Researcher: The target is a bacterial reverse transcriptase-like protein: MTQLLIHTDGASRGNPGQAAYSFLVRKAGSIIKEDAGKLGIMTNNQAEYTALVHALEFALNTHPDADVIIHSDSELMVKQVQGEYKVKSEELKPLCFEARELISKMKGSVRLVHVRREQNKDADQLCNDALDDLR

The starting design is a 92-residue minibinder: SFLYRLYALLRESADMYARFEEWAKEQVAEDVEEEEKEKKKKKKKKGGGGAEELTEEEIEAKIQRKFNTALYYYNPIRIPKFLREFRALASQ

Modelled complex:
Amino acid sequence: MTQLLIHTDGASRGNPGQAAYSFLVRKAGSIIKEDAGKLGIMTNNQAEYTALVHALEFALNTHPDADVIIHSDSELMVKQVQGEYKVKSEELKPLCFEARELISKMKGSVRLVHVRREQNKDADQLCNDALDDLR
Amino acid sequence: SFLYRLYALLRESADMYARFEEWAKEQVAEDVEEEEKEKKKKKKKKGGGGAEELTEEEIEAKIQRKFNTALYYYNPIRIPKFLREFRALASQ
Repeated sequence: MTQLLIHTDGASRGNPGQAAYSFLVRKAGSIIKEDAGKLGIMTNNQAEYTALVHALEFALNTHPDADVIIHSDSELMVKQVQGEYKVKSEELKPLCFEARELISKMKGSVRLVHVRREQNKDADQLCNDALDDLR
Repeated sequence: SFLYRLYALLRESADMYARFEEWAKEQVAEDVEEEEKEKKKKKKKKGGGGAEELTEEEIEAKIQRKFNTALYYYNPIRIPKFLREFRALASQ
């Protein structure tokens, strides 16, 4: 069984403001995917969810049988997707729904893990690089 | 085969719409149930009066609004992705 370690991040300069997403995928210690991009004007939470959706789409399309661990510094998103927090925001409901749909399509397990920002530096740097047009 | 891959891409979009429509039906059903609970609380306090039930047309309108709202918030994420995928396909 293949295991993927994924870090996601979403950021905005203002809330709402110019936003970006990023994710980074490791397999057996090697980086096999880095992705980041600007999103236009969004809230920070919309950007975080966008990163999660894109990461899940990558995992499903390339390694549908893998066990996946997704690290995010967004406690809100992690707990909303896990069902511990109710999603009341109309802007986040469709994003949470799509994330859960993608998770349900994986044959392997998917775990979301809340990490502190210091443990998510590589994804954060990819987001900032995208916002600064360095990517 | 370009046409086969384009057909698959369009099928994925149609399937997404169907999933969001089903989701919208579930969301409206939950909303209506919560509203009926609130009406029963008010009916007990006022000591009577029949509660009006929503018509099938009113329920369908709620479903359509919920679906449209969901797409309003999701389309800015999915449409640029769809266009990138289409462009990549067309460049093969």

Where do they meet?

Modeller: Two binder helices cover a mostly helical site, where the target's Pro94, Leu95 and Phe97 lie among glutamates and lysines. The structures and binding outcomes are all computational predictions, not measurements. Each mutant is built on, and compared with, the best binder so far, the working design.

Researcher: Binder Phe20, in the first helix, rests on target Pro94 and Phe97; Tyr74, in the second, meets target Leu95 and Glu98. What about Phe20 to Val with Tyr74 to Ala?

Modeller: Predicted binding is far weaker, and no reliable pose emerges. Shrinking both aromatics probably removes important packing, though their effects cannot be separated here.

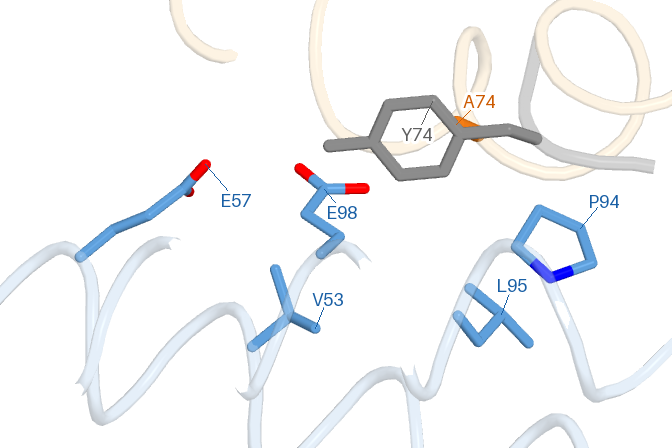
Tyr74 to Ala near target Leu95 and Glu98, with the old side chain gray, the new one orange and target residues blue. These views use one predicted model apiece and draw its polar contacts as dashes; the text counts only contacts that most of the models share.

Researcher: Binder Arg19 touches target Phe97 and pairs with Glu98 and Glu101. Suppose Arg19 to Gln accompanies Phe20 to Arg?

Modeller: That is predicted to destabilize the complex severely, leaving the binder's placement uncertain. Losing salt bridges and putting charge on a nonpolar patch could both contribute.

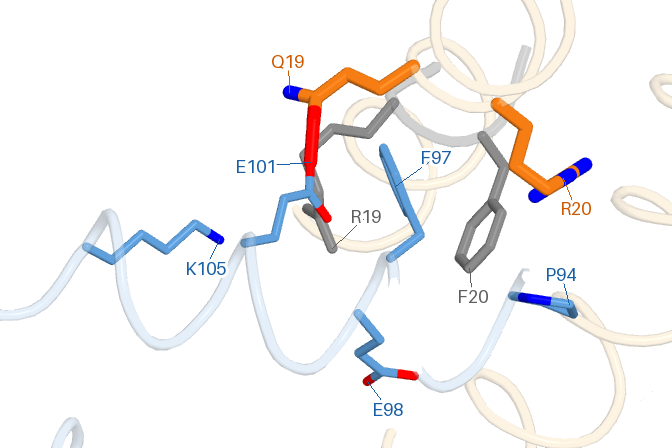
Arg19 to Gln and Phe20 to Arg beside target Pro94, Phe97, Glu98 and Glu101.

Researcher: Met16 in the first helix has no steady partner, while Lys81 in the second pairs with target Glu57. How about Met16 to Arg and Lys81 to Ser?

Modeller: They are expected to enhance affinity, and both enter the working design. Arg16 forms salt bridges with target Glu57 and Glu98, while Ser81 only grazes His54 and Glu57. Binder Glu12 and Arg78 gain bridges to target Lys105 and Glu57 respectively, though Arg19 loses Glu98. Better charge pairing plausibly explains the joint gain.

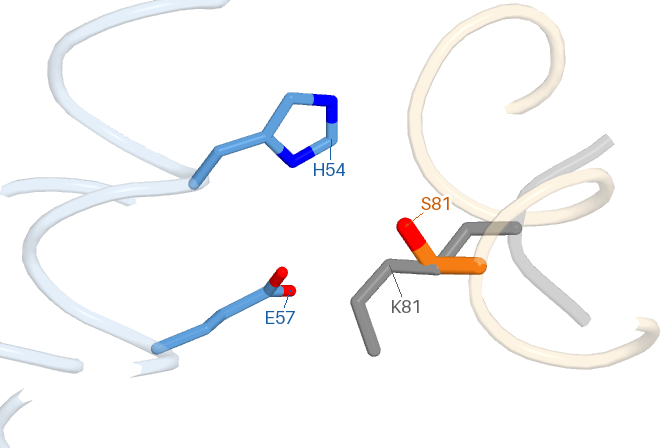
Lys81 to Ser beside target His54 and Glu57.

Researcher: What does Phe20 to Ala do alone, removing the ring from target Pro94 and Phe97?

Modeller: It is predicted to be highly damaging. No dependable pose remains, suggesting that this ring anchors the interface.

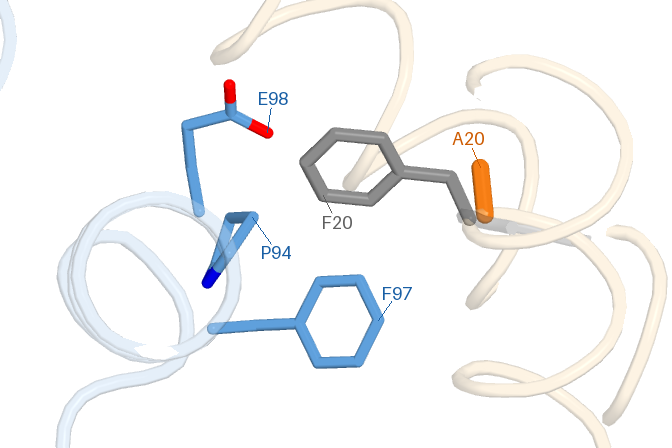
Phe20 to Ala facing target Pro94, Phe97 and Glu98.

Researcher: First-helix Glu34 pairs with target Lys86, and second-helix Tyr73 lies against target Glu90 and Glu91. What follows from Glu34 to Trp with Tyr73 to Arg?

Modeller: Affinity is expected to fall sharply. Arg73 bridges to target Glu91, but Trp34 merely brushes Lys88. The binder shifts, gaining other bridges to target Lys86 while its Arg16 loses Glu57 and its Lys66 loses Glu90. The new pairs apparently fail to offset the disruption.

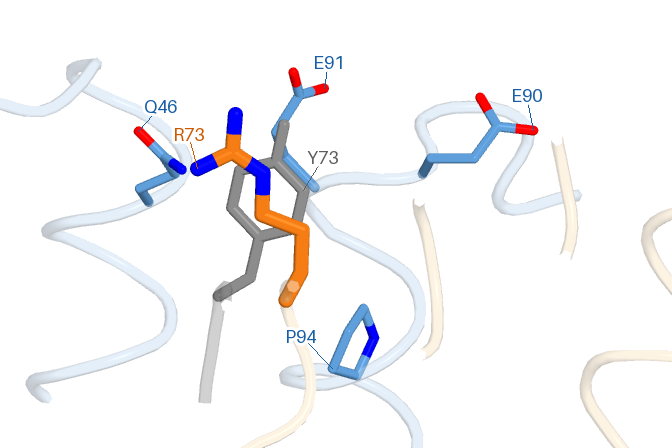
Tyr73 to Arg near target Glu90, Glu91 and Pro94.

Researcher: And Glu12 to Asp, at the first helix's salt bridge with target Lys105?

Modeller: It is predicted to be tolerated, without gain, so Glu12 stays. The shorter Asp hardly reaches that lysine, suggesting the bridge contributes little.

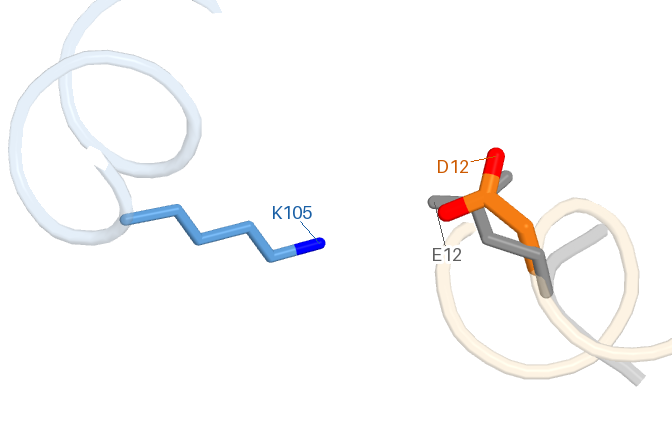
Glu12 to Asp opposite target Lys105.

Researcher: What about Glu12 to Ala with Arg16 to Asp, changing the partners of target Lys105, Glu57 and Glu98?

Modeller: Predicted binding is much weaker, with no trustworthy pose. Repulsion between Asp16 and the target's glutamates is a likely cause, although that mutation is not isolated.

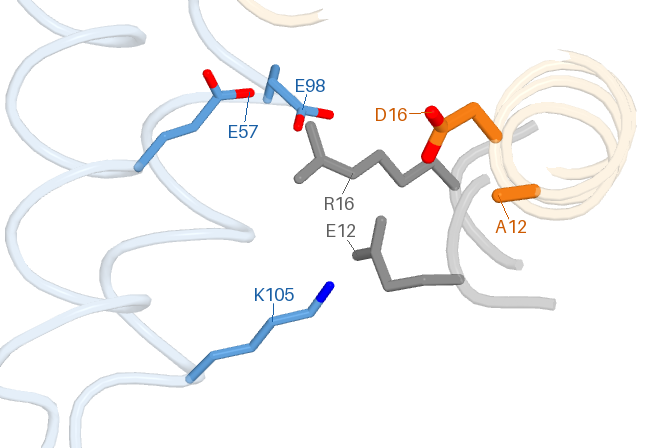
Arg16 to Asp and Glu12 to Ala near target Glu57, Glu98 and Lys105.

Researcher: Binder Tyr74 now touches and hydrogen-bonds to target Glu98. How does Tyr74 to Lys fare?

Modeller: It is predicted to destabilize the complex greatly, and the binder cannot be placed reliably. A complementary charge seems no substitute for tyrosine's ring and hydroxyl.

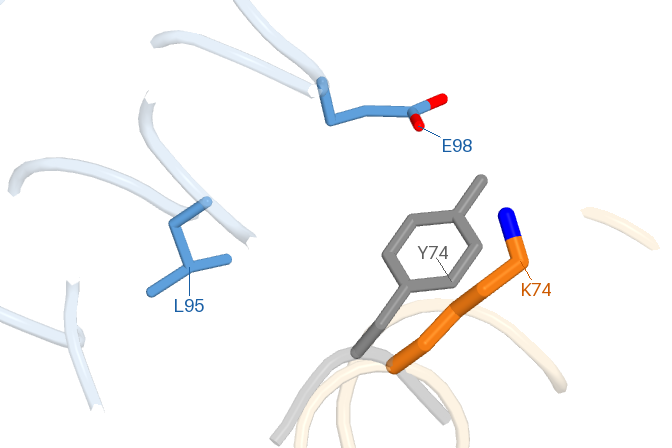
Tyr74 to Lys beside target Leu95 and Glu98.

Researcher: First-helix Gln27 grazes target Lys93, and second-helix Ala70 sits on target Pro94. What of Gln27 to Asp with Ala70 to Phe?

Modeller: Predicted binding is about the same, so neither is kept. Asp27 pairs with target Lys93, and Phe70 spreads over Glu90, Lys93 and Pro94. Losses may cancel these gains: binder Arg16 leaves target Glu57, and Arg19 leaves Phe97.

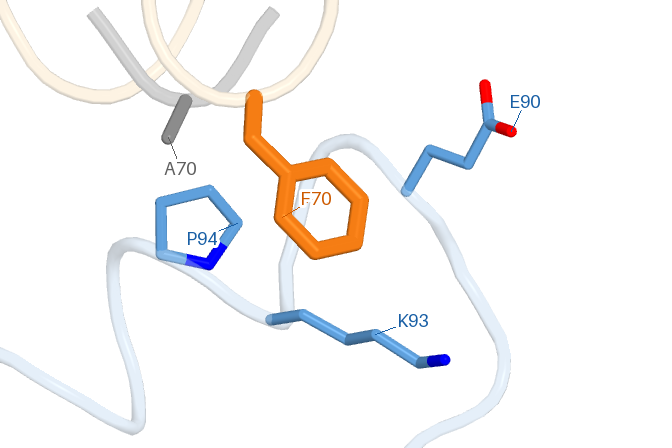
Ala70 to Phe with target Glu90, Lys93 and Pro94.

Researcher: Suppose Ala70 to Lys comes with Arg78 to His, at the second helix's bridge to target Glu57?

Modeller: This mutant is expected to reduce affinity greatly. With no convincing pose, the cause is uncertain; charge beside target Pro94 and loss of the bridge are both candidates.

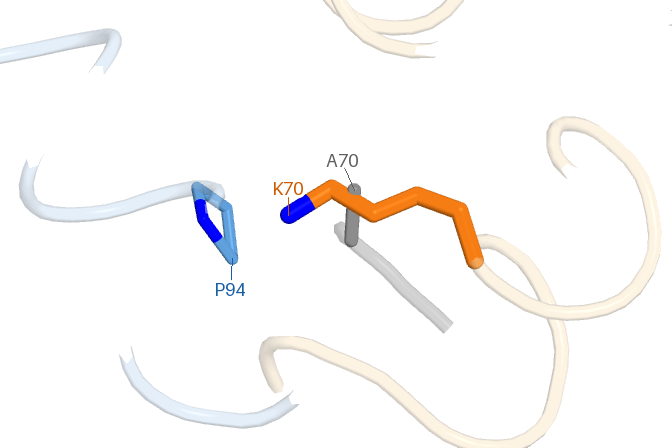
Ala70 to Lys next to target Pro94.

Researcher: How about Phe20 to Trp, against target Pro94 and Phe97?

Modeller: Predicted binding is weaker. Trp20 touches the same residues, so the contacts do not explain it. Perhaps the larger ring fits less neatly, while preserving packing that alanine cannot supply.

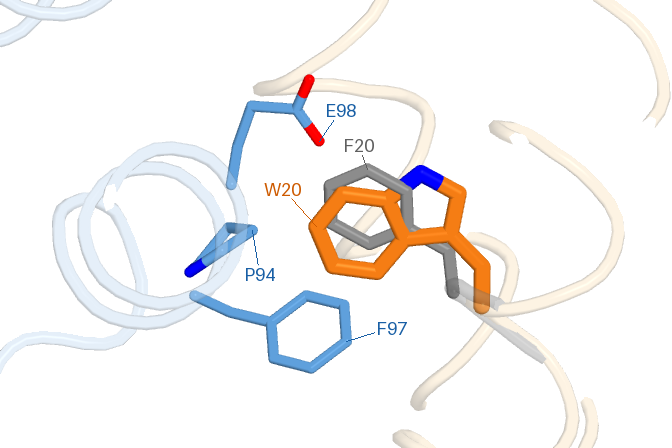
Phe20 to Trp facing target Pro94, Phe97 and Glu98.

Researcher: Second-helix Lys66 pairs with target Glu90, close to the target's like-charged Lys93. What does Lys66 to Arg do?

Modeller: It is predicted to be advantageous and joins the working design. Arg66 lies against target Glu90, and the pose shifts: binder Arg16 gains target Phe97 and loses Glu57, while binder Ala70 leaves Pro94. The benefit may come from arginine's broader tip, the repositioning, or both.

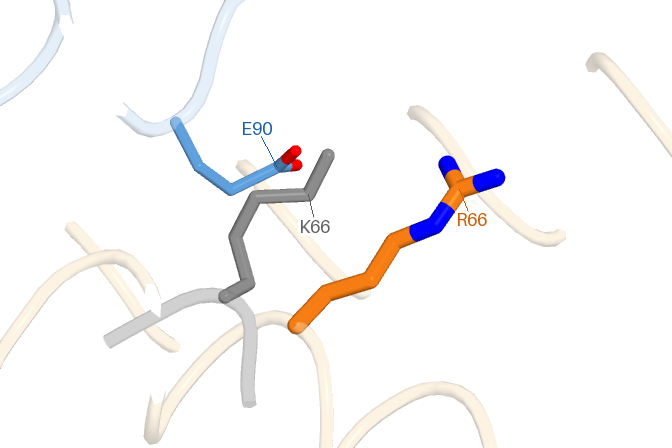
Lys66 to Arg near target Glu90, with the old binder laid onto the new pose.

Researcher: First-helix Val28 now touches target Lys93, and binder Arg78 pairs with target Glu98. What about Val28 to Thr plus Arg78 to Ser?

Modeller: Together they are predicted to destabilize the complex. Thr28 only skims target Glu90 and Lys93, and Ser78 has no consistent partner. Lost packing or the missing salt bridge could be responsible.

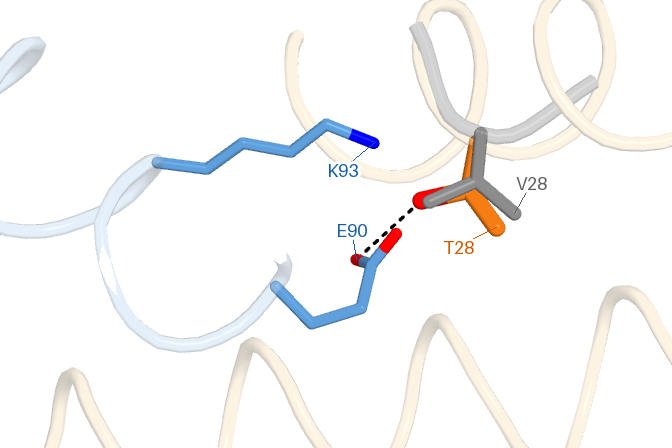
Val28 to Thr near target Glu90 and Lys93.

Researcher: Binder Arg16 lies on target Phe97 and Glu101 and pairs with Glu98; binder Tyr73 touches Glu91. What happens with Arg16 to Gln and Tyr73 to Arg?

Modeller: A large loss of affinity is expected, and no clear pose emerges. Glutamine cannot form the salt bridge, but Arg73 also appears in an earlier mutant with far weaker predicted binding, so either may matter.

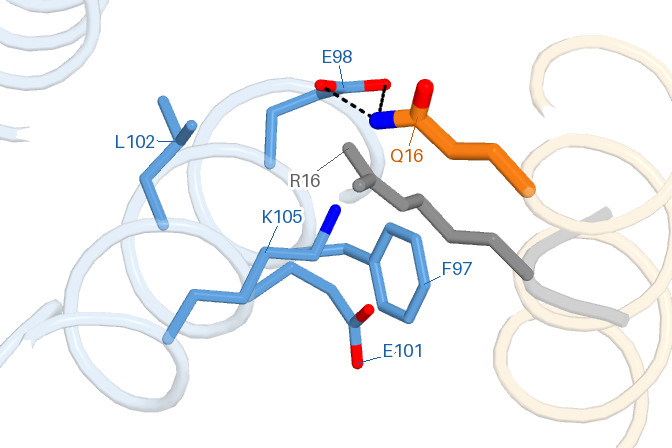
Arg16 to Gln among target Phe97, Glu98 and Glu101.

Researcher: And Arg16 to Pro with Ala70 to Arg, where the alanine now touches target Glu90?

Modeller: The pair is predicted to be severely damaging, leaving the pose unresolved. Proline removes the charge and may distort the first helix; Arg70 could add to the cost.

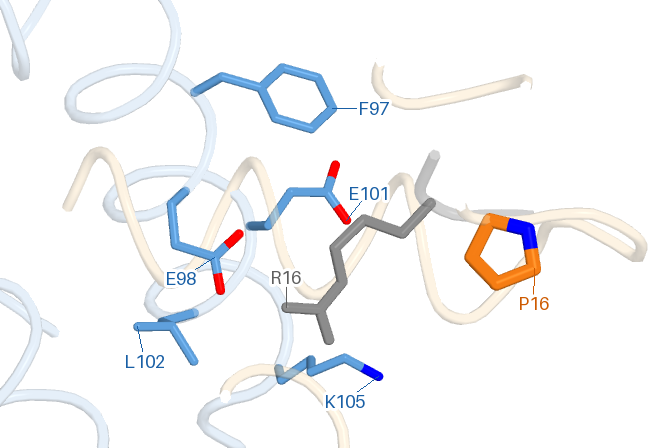
Arg16 to Pro near target Phe97, Glu98 and Glu101, with the mutant laid onto the earlier design's pose.

Researcher: Binder Gln27 now rests against target Lys93. What about Gln27 to Glu?

Modeller: Expected affinity is essentially unchanged, so glutamine stays. Glu27 instead bridges to target Lys86, apparently an even trade.

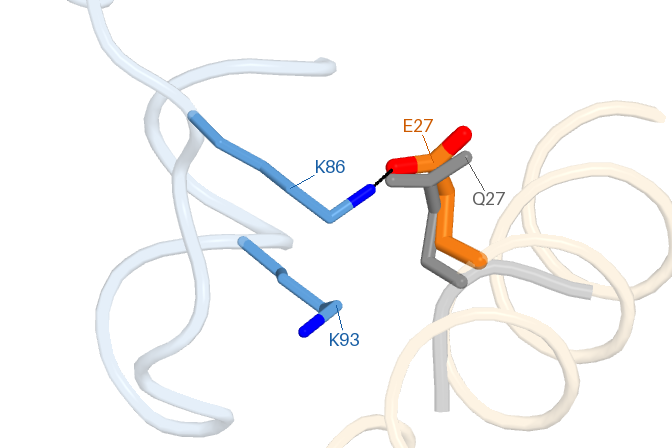
Gln27 to Glu with target Lys86 and Lys93.

Researcher: In the second helix, Ser81 hydrogen-bonds to target Glu57, and Ala88 just reaches target Asn61. How do Ser81 to Met and Ala88 to Arg fare?

Modeller: They are predicted to stabilize the complex, and both are kept. Met81 nestles against target Val53, Glu57, Glu98 and Leu102, while Arg88 touches Asn61 and hydrogen-bonds to its backbone. Binder Tyr74 also regains its hydrogen bond to target Glu98. The longer side chains probably extend the interface, though neither earns separate credit.

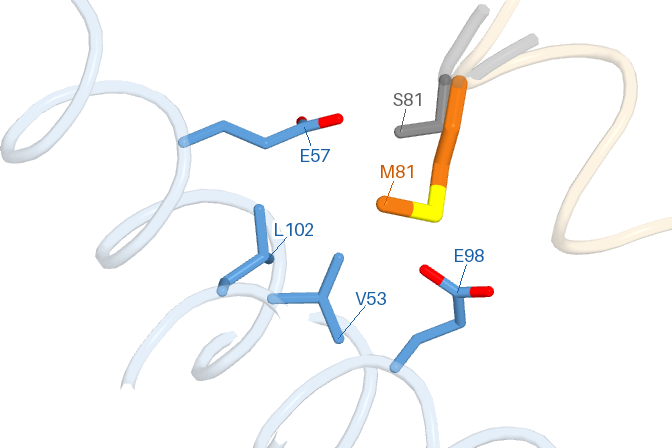
Ser81 to Met among target Val53, Glu57, Glu98 and Leu102.

Researcher: Which design is best overall?

Modeller: The one carrying Met16 to Arg, Lys66 to Arg, Lys81 to Met and Ala88 to Arg. Its modelled interface is confident, and its predicted binding is far stronger than at the start: SFLYRLYALLRESADRYARFEEWAKEQVAEDVEEEEKEKKKKKKKKGGGGAEELTEEEIEAKIQRRFNTALYYYNPIRIPMFLREFRRLASQ

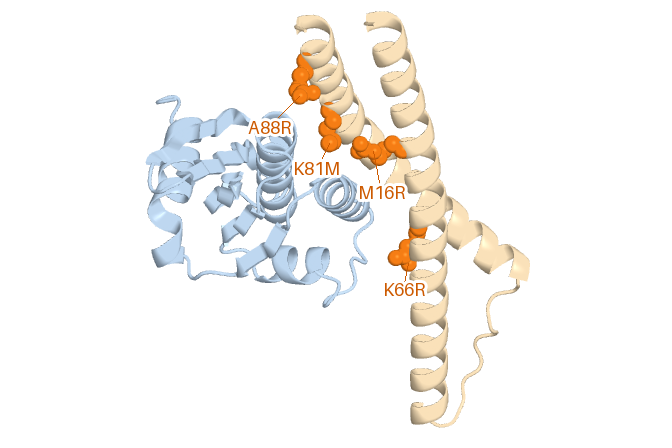
The final complex, with the target pale blue, the binder pale orange and side chains that differ from the start as orange spheres.

Researcher: What does this target want from a binder?

Modeller: The predictions favor an aromatic core: binder Phe20 on target Pro94 and Phe97, and binder Tyr74 on Pro94 and Glu98. Around it, they favor binder arginines at 16, 19, 66 and 78 facing the target's Glu90, Glu98 and Glu101, although only Arg66 is supported by a single mutation. Binder Met81 and Arg88 are favored together, adding nonpolar packing and a backbone hydrogen bond. Binder positions 12 and 27 tolerate conservative changes.

The predictions argue against resizing Phe20 or replacing Tyr74 with lysine. Paired mutations also caution against removing Arg16 or Arg78, or putting positive charge at binder positions 70 and 73. Even on this acidic surface, a new salt bridge does not guarantee stronger predicted binding.